# A minibinder against a strand, loop and helix of 3-deoxy-manno-octulosonate cytidylyltransferase

A leucine in a loop, between a β-strand and a helical stretch rich in nonpolar side chains, was the landmark of this binding site. It belonged to the target, 3-deoxy-manno-octulosonate cytidylyltransferase from Synergistales, whose sequence here may cover only one domain. All structures and binding outcomes described below were computed, and none was measured.

Target sequence: MKTLIVIPARYASTRLPGKPLLRIAGVPLVVRVLRQAMRCTSVTDVLVAADDERIADVVRAEGGQVMLTPPDLPSGGDRVAFAAREYGPADIIFNIQVDDPLVGPDIVDPLTELLAPAECSLIP

Starting minibinder, 72 residues: MIIEFEVKDIEEAKRKVKKIKEFFKDIGYDKYKSKFILSIGDEDYELEDDDEDIKFPEDSKHLYLVIEPEEN

Computed backbone of the complex, before any changes:
Amino acid sequence: MKTLIVIPARYASTRLPGKPLLRIAGVPLVVRVLRQAMRCTSVTDVLVAADDERIADVVRAEGGQVMLTPPDLPSGGDRVAFAAREYGPADIIFNIQVDDPLVGPDIVDPLTELLAPAECSLIP
Amino acid sequence: MIIEFEVKDIEEAKRKVKKIKEFFKDIGYDKYKSKFILSIGDEDYELEDDDEDIKFPEDSKHLYLVIEPEEN
Repeated sequence: MKTLIVIPARYASTRLPGKPLLRIAGVPLVVRVLRQAMRCTSVTDVLVAADDERIADVVRAEGGQVMLTPPDLPSGGDRVAFAAREYGPADIIFNIQVDDPLVGPDIVDPLTELLAPAECSLIP
Repeated sequence: MIIEFEVKDIEEAKRKVKKIKEFFKDIGYDKYKSKFILSIGDEDYELEDDDEDIKFPEDSKHLYLVIEPEEN
């Protein structure tokens, strides 16, 4: 079973440009969410889907995976879909935004277990 | 947070929705509104506990868990 966390990170937001790089207590939002996502032991990979190299540089410096996606995608959902398609097949995809309060192993790992196929114990 | 995963049929979808609702209640996140959307082809259906009429077409189905903040 493959579980993918994709974090869409858009620099060109009209409400708050550069939001993924804004700092809370000295740490960029994208780094904060990336650190929590990387703690999830049930997750196969964590991928930041960025529209700008400034975000990609920060993710790489943190040791995370990043994919540059077309900047003209209309939504974060479309950005996650693009990144997941390029990444390859996954059974569960978590779309987690840079300010998501629910990211972390206390939430993601139990949810992954609940969503896992029950037939893993069955003999065909 | 939005979670996308495939289900075989409506029964599996309803079972997983119930498990997720119970989990959020157990950890004290029941004040968050969760929306469960079943995507069938190009159509989206918001699931309620007793919806029986939705038929799966020949294509793959995706159940989306959407955790929406209260109106802001």

That leucine was L102, and in the starting model the binder's M1, Y29 and I67 gathered around it. The binder's first strand ran alongside the target's strand, with backbone hydrogen bonds from I2 to target N95 and from E4 to target I93. The binder's first helix laid K16, K19, I20 and F23 against a helical patch formed by target I107, P110, L111, L114 and L115.

Each variant was made from the best design so far, called the current lead, and was compared with it.

## The paired strands and their surroundings

Once H62K was introduced, the design became neither a tighter nor a weaker binder in the prediction. Position 62 lay in a binder loop, where neither histidine nor lysine kept up any contact with the target. The added positive charge presumably had no partner, and the starting design remained the current lead.

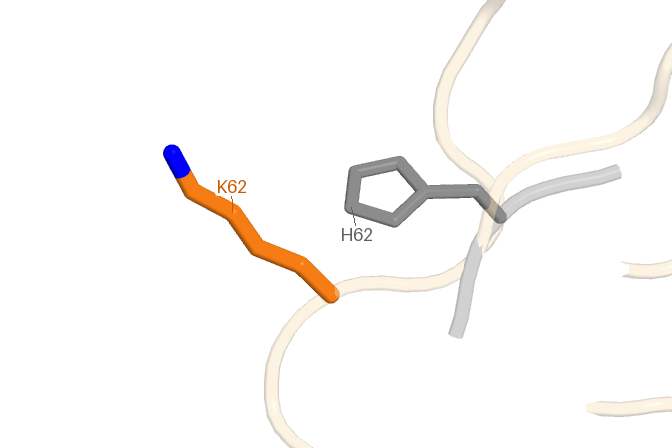
H62K, with the old binder laid onto the new pose, the old side chain gray and the new one orange; target residues, blue in close-ups, are too distant to appear here. In every panel, a dashed line is a polar contact in that particular model; the text counts only contacts that most of the models share.

Applied to the current lead, E4Y was predicted to be binding-neutral and was not kept. Tyrosine preserved the first strand's backbone hydrogen bond with target I93 and added side-chain packing against that residue. Meanwhile, binder F5 lost contact with target I92, and binder F23 with target I107, so the gain and the losses may have cancelled.

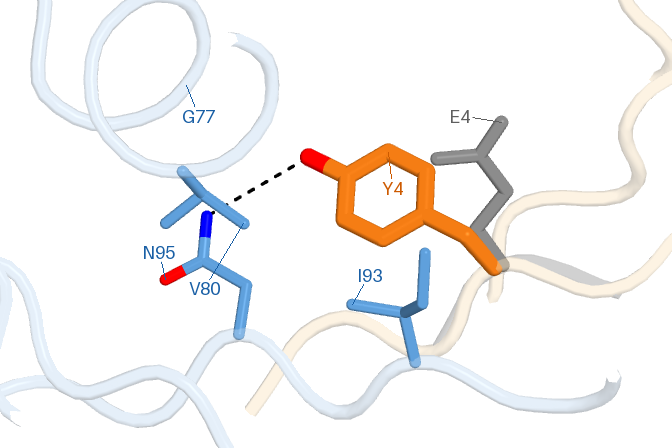
E4Y, shown with target G77, V80, I93 and N95.

F23M probably left the binder holding the target less tightly, according to the model, and was set aside. From the first helix, phenylalanine had reached target I107, P110, L111 and L114, and methionine reached all but I107. Since E4Y had shed that same contact without a net penalty, the likelier explanation was that a flexible chain covered this nonpolar patch less well than a broad, rigid ring.

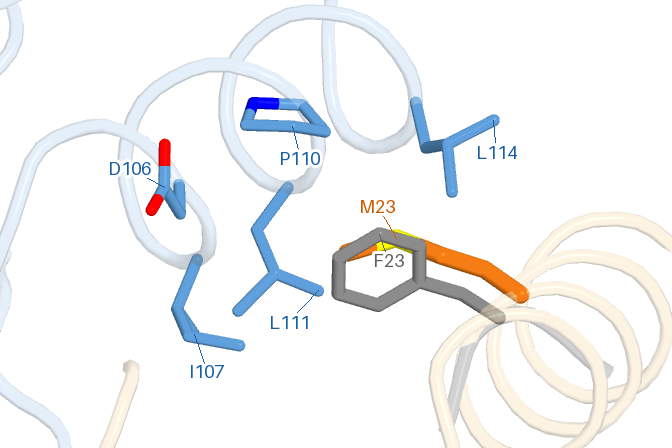
F23M, shown with target D106, I107, P110, L111 and L114.

With E6M in place, predicted binding became neither tighter nor weaker. Glutamate at this first-strand position had only grazed target D91, and methionine did the same. Removing a negative charge near an aspartate brought no evident benefit, so E6 stayed.

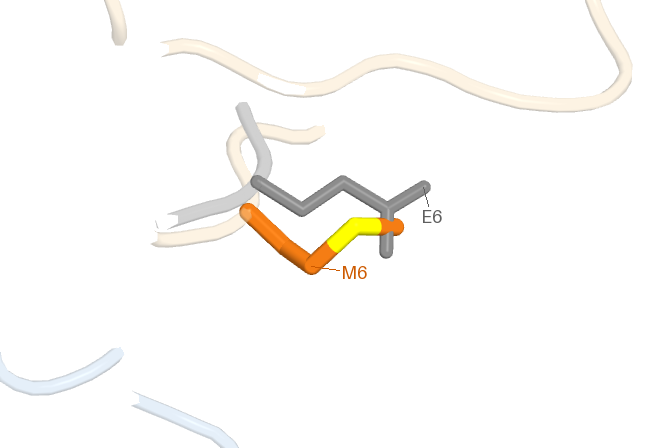
E6M, with no target residue near enough to be drawn.

## The L102 loop, the helical patch and the neighbouring strand

Applied to the current lead, P69I favored binding in the prediction. Proline, in the binder's fourth strand, had made no lasting contact with the target, whereas isoleucine rested against target L102. A branched hydrocarbon suits a leucine neighbour, and isoleucine also fits strand geometry better than proline, so either property could have helped. This variant became the current lead.

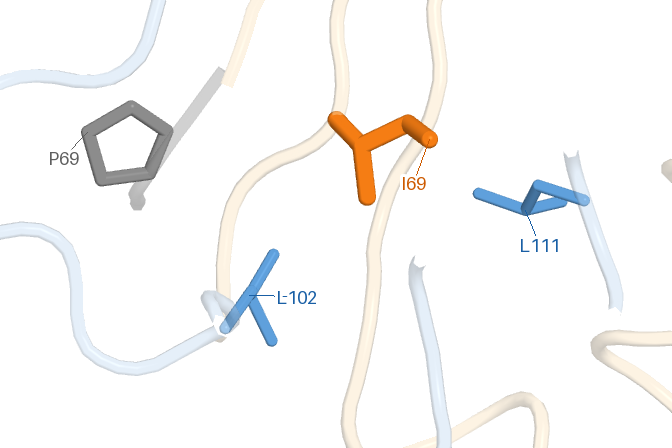
P69I, with the old binder laid onto the new pose, beside target L102 and L111.

K19A probably left the modelled binding just as tight. Lysine in the first helix had leaned on target L114, which the much shorter alanine scarcely reached. That contact therefore seemed to contribute little, and the current lead was unchanged.

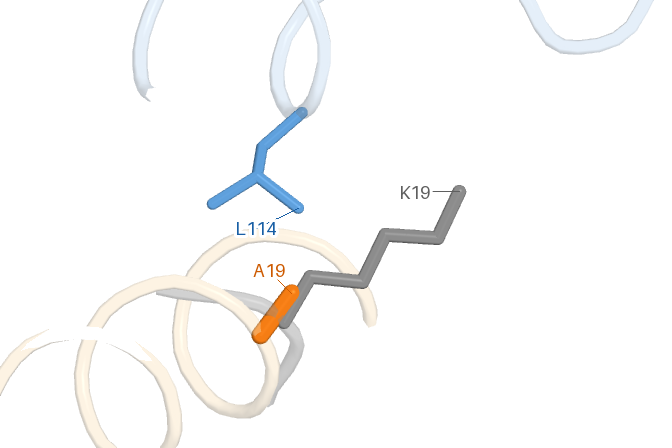
K19A, shown with target L114.

Once I2T was introduced, the binder was predicted to bind about as well as before, and the replacement was not adopted. Both residues made the same backbone hydrogen bond with target N95. Strands pair through their main-chain amides and carbonyls, which would explain why a more polar side chain was tolerated.

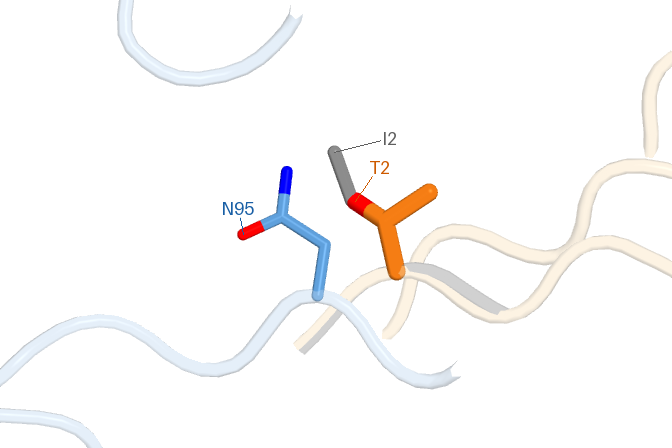
I2T, shown with target N95.

Made in the current lead, F24L favored predicted binding. Phenylalanine in the first helix had touched target L111, yet leucine had no persistent target contact at all. The gains appeared elsewhere, as binder I20 met target L114, binder I69 met target L111, and binder E71 met target L102. The smaller side chain may have let its neighbours settle closer to the target. F24L was carried forward alongside P69I.

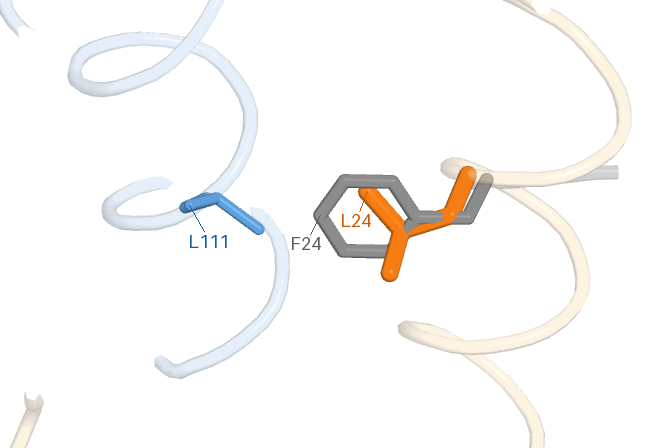
F24L, shown with target L111.

E71F probably loosened binding, as computed, and was dropped. Glutamate in the fourth strand had lain against target P101 and L102. Phenylalanine went to target V103 and I107 instead, and binder I69 lost target L111. The new nonpolar contacts apparently did not repay those given up, a reminder that a more hydrophobic residue need not fit a hydrophobic surface better.

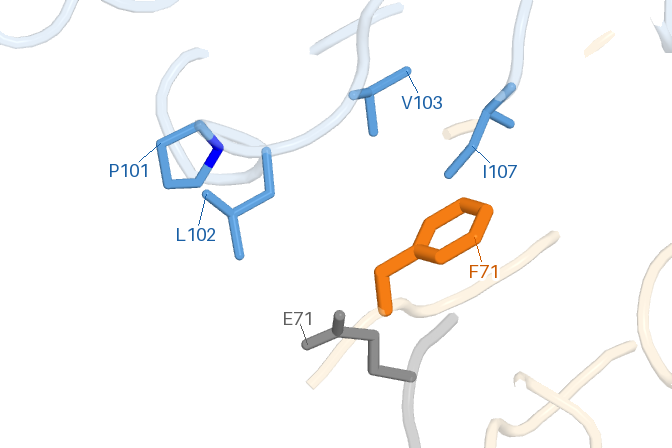
E71F, shown with target P101, L102, V103 and I107.

Once E6N was introduced, the design became a weaker binder in the prediction, so glutamate was retained. Asparagine, like glutamate and methionine before it, only brushed target D91, and the contacts did not explain the result. One possibility was that asparagine, which is often unfavorable in strands, supported the binder's first strand less well than either of them.

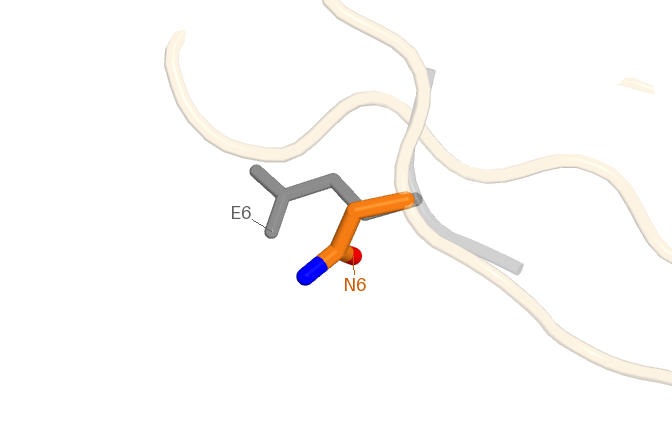
E6N, with no target residue within drawing distance.

Applied to the current lead, K16Q was computed to be binding-neutral and was not kept. Glutamine in the first helix still lay against target L115 but lacked lysine's hydrogen bond to that residue's backbone. Binder K19 gained a hydrogen bond to the backbone of target L114, while binder I20 lost target L111 and L114, and binder I69 lost target L111. The new bond may have compensated, or the lost contacts may have mattered little.

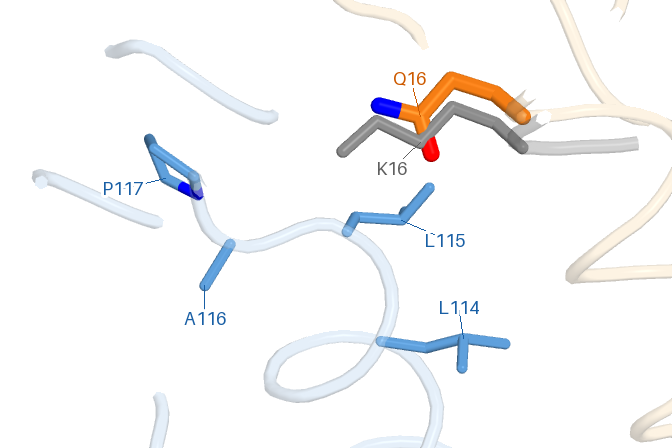
K16Q, shown with target L114, L115, A116 and P117.

Y32W probably left the binder less tightly bound, by the prediction, and tyrosine stayed. At this second-strand position, both aromatic residues contacted target L102. With tryptophan, however, binder I69 parted from target L111 and binder E71 from target L102. The larger ring may have crowded the side chains that shared this loop.

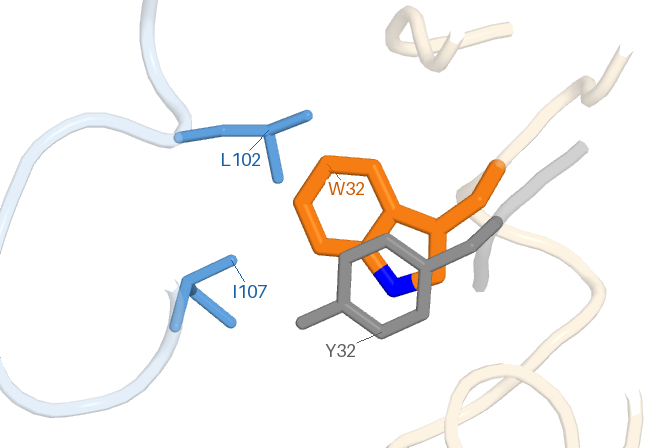
Y32W, shown with target L102 and I107.

With E70I introduced, the design became a weaker predicted binder, and the current lead stood. Glutamate and isoleucine in the fourth strand each made only glancing contact with target L102, so the contacts offered no explanation. The benefit of isoleucine at position 69 did not extend to the next position, whose side chain would ordinarily point to the opposite face of a strand.

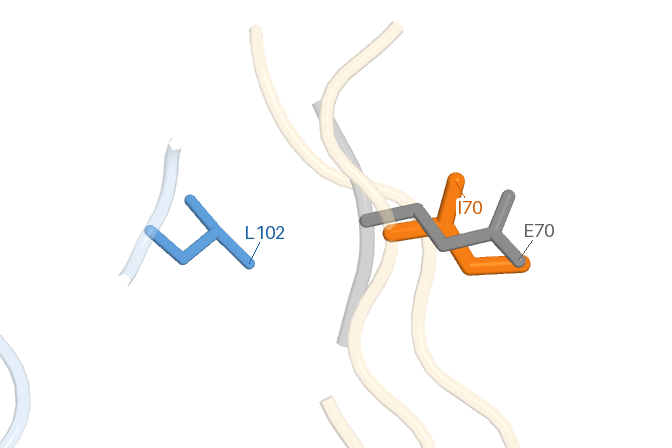
E70I, shown with target L102.

## The strand edge, the helical face and the periphery

Applied to the current lead, I2S was binding-neutral in the model and was not taken forward. Serine kept the backbone hydrogen bond with target N95, as threonine had. Because serine also lacks the branching shared by isoleucine and threonine, the result strengthened the inference that this position worked mainly through its backbone.

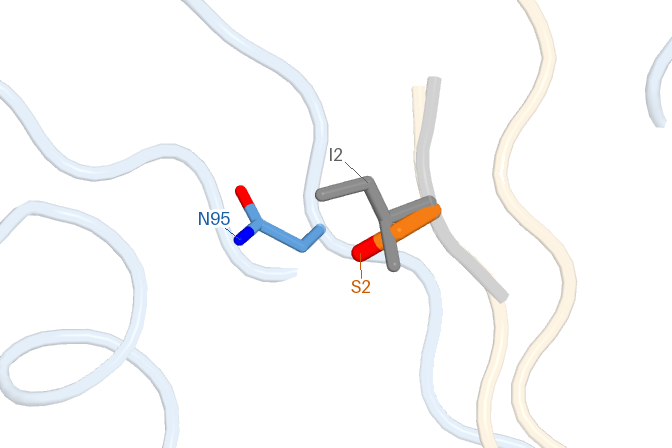
I2S, shown with target N95.

I20V probably left the binder holding the target more tightly, according to the prediction. Isoleucine in the first helix had contacted target L111, L114 and L115, whereas valine, one carbon smaller, contacted only L111. Binder I3 gained target L115, and binder I69 lost target L111. Trimming the side chain may have allowed the first strand to fit better against the target's helix, although the contacts alone did not establish this. The variant became the current lead, with P69I and F24L retained.

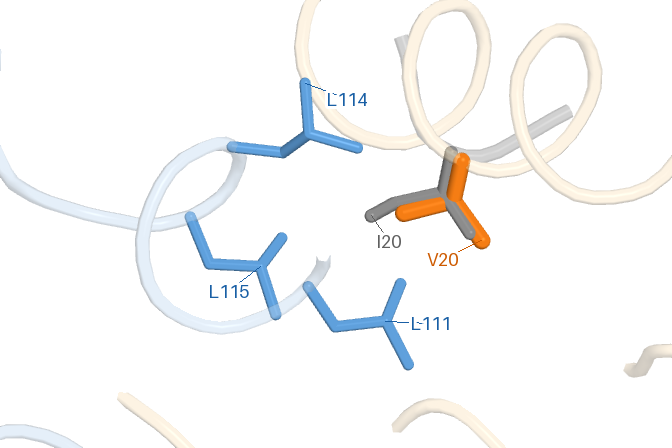
I20V, shown with target L111, L114 and L115.

Once E58S was introduced, the expected binding became neither stronger nor weaker. Neither glutamate nor serine in this binder loop engaged the target consistently. As at position 62, a change of charge outside the contact surface seemed to matter little, and it was not kept.

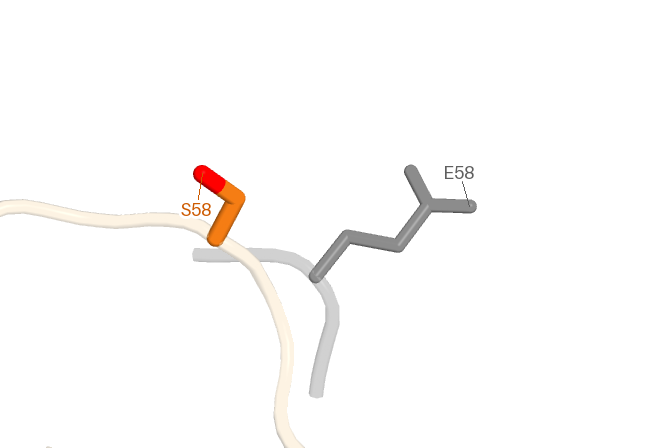
E58S, with no target residue close enough to show.

Applied to the current lead, F23Q disfavored predicted binding and was discarded. Phenylalanine had covered target P110, L111 and L114, but glutamine kept only L114, and binder I27 in the same helix lost target I107. A polar amide is a poor match for proline and leucine side chains. Together with the methionine result, this suggested that the patch needed the ring's shape as well as its nonpolar character.

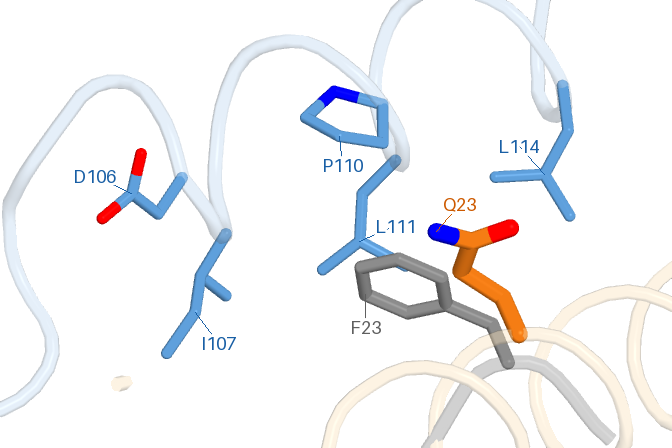
F23Q, shown with target D106, I107, P110, L111 and L114.

## The whole interface

The best design combined I20V, F24L and P69I. It was predicted to bind far better than the starting design, and its interface was modelled with confidence.

Final sequence: MIIEFEVKDIEEAKRKVKKVKEFLKDIGYDKYKSKFILSIGDEDYELEDDDEDIKFPEDSKHLYLVIEIEEN

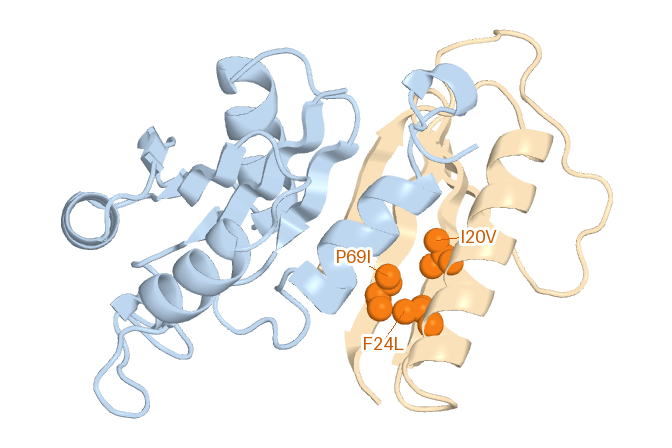
The final complex, with the target pale blue, the binder pale orange and the side chains changed by I20V, F24L and P69I as orange spheres.

Along the target's strand, the predictions favored a partner strand with backbone hydrogen bonds from binder positions 2 and 4 to target N95 and I93. Those positions tolerated the side chains tried. The alternating residues M1, I3 and F5 supplied nonpolar packing that took in target I92, F94, I96 and L115, although none of them was tested by replacement. Position 6 accepted glutamate or methionine, while asparagine was disfavored.

Against the target's helical patch, the predictions favored phenylalanine at binder position 23, over both methionine and glutamine, with smaller aliphatic neighbours: valine at 20 and leucine at 24. Binder I27 covered target I107. The lysines at 16 and 19 also made contact, but each could be replaced singly without a predicted cost.

Around target L102, the predictions favored isoleucine over proline at binder position 69, with Y32, E70 and E71 left in place. They argued against tryptophan at 32, isoleucine at 70 and phenylalanine at 71, and offered nothing for the loop changes at 58 and 62. Overall, they favored a paired strand, an aromatic anchor on the helix and nonpolar side chains sized to fit together, without extra bulk around the loop.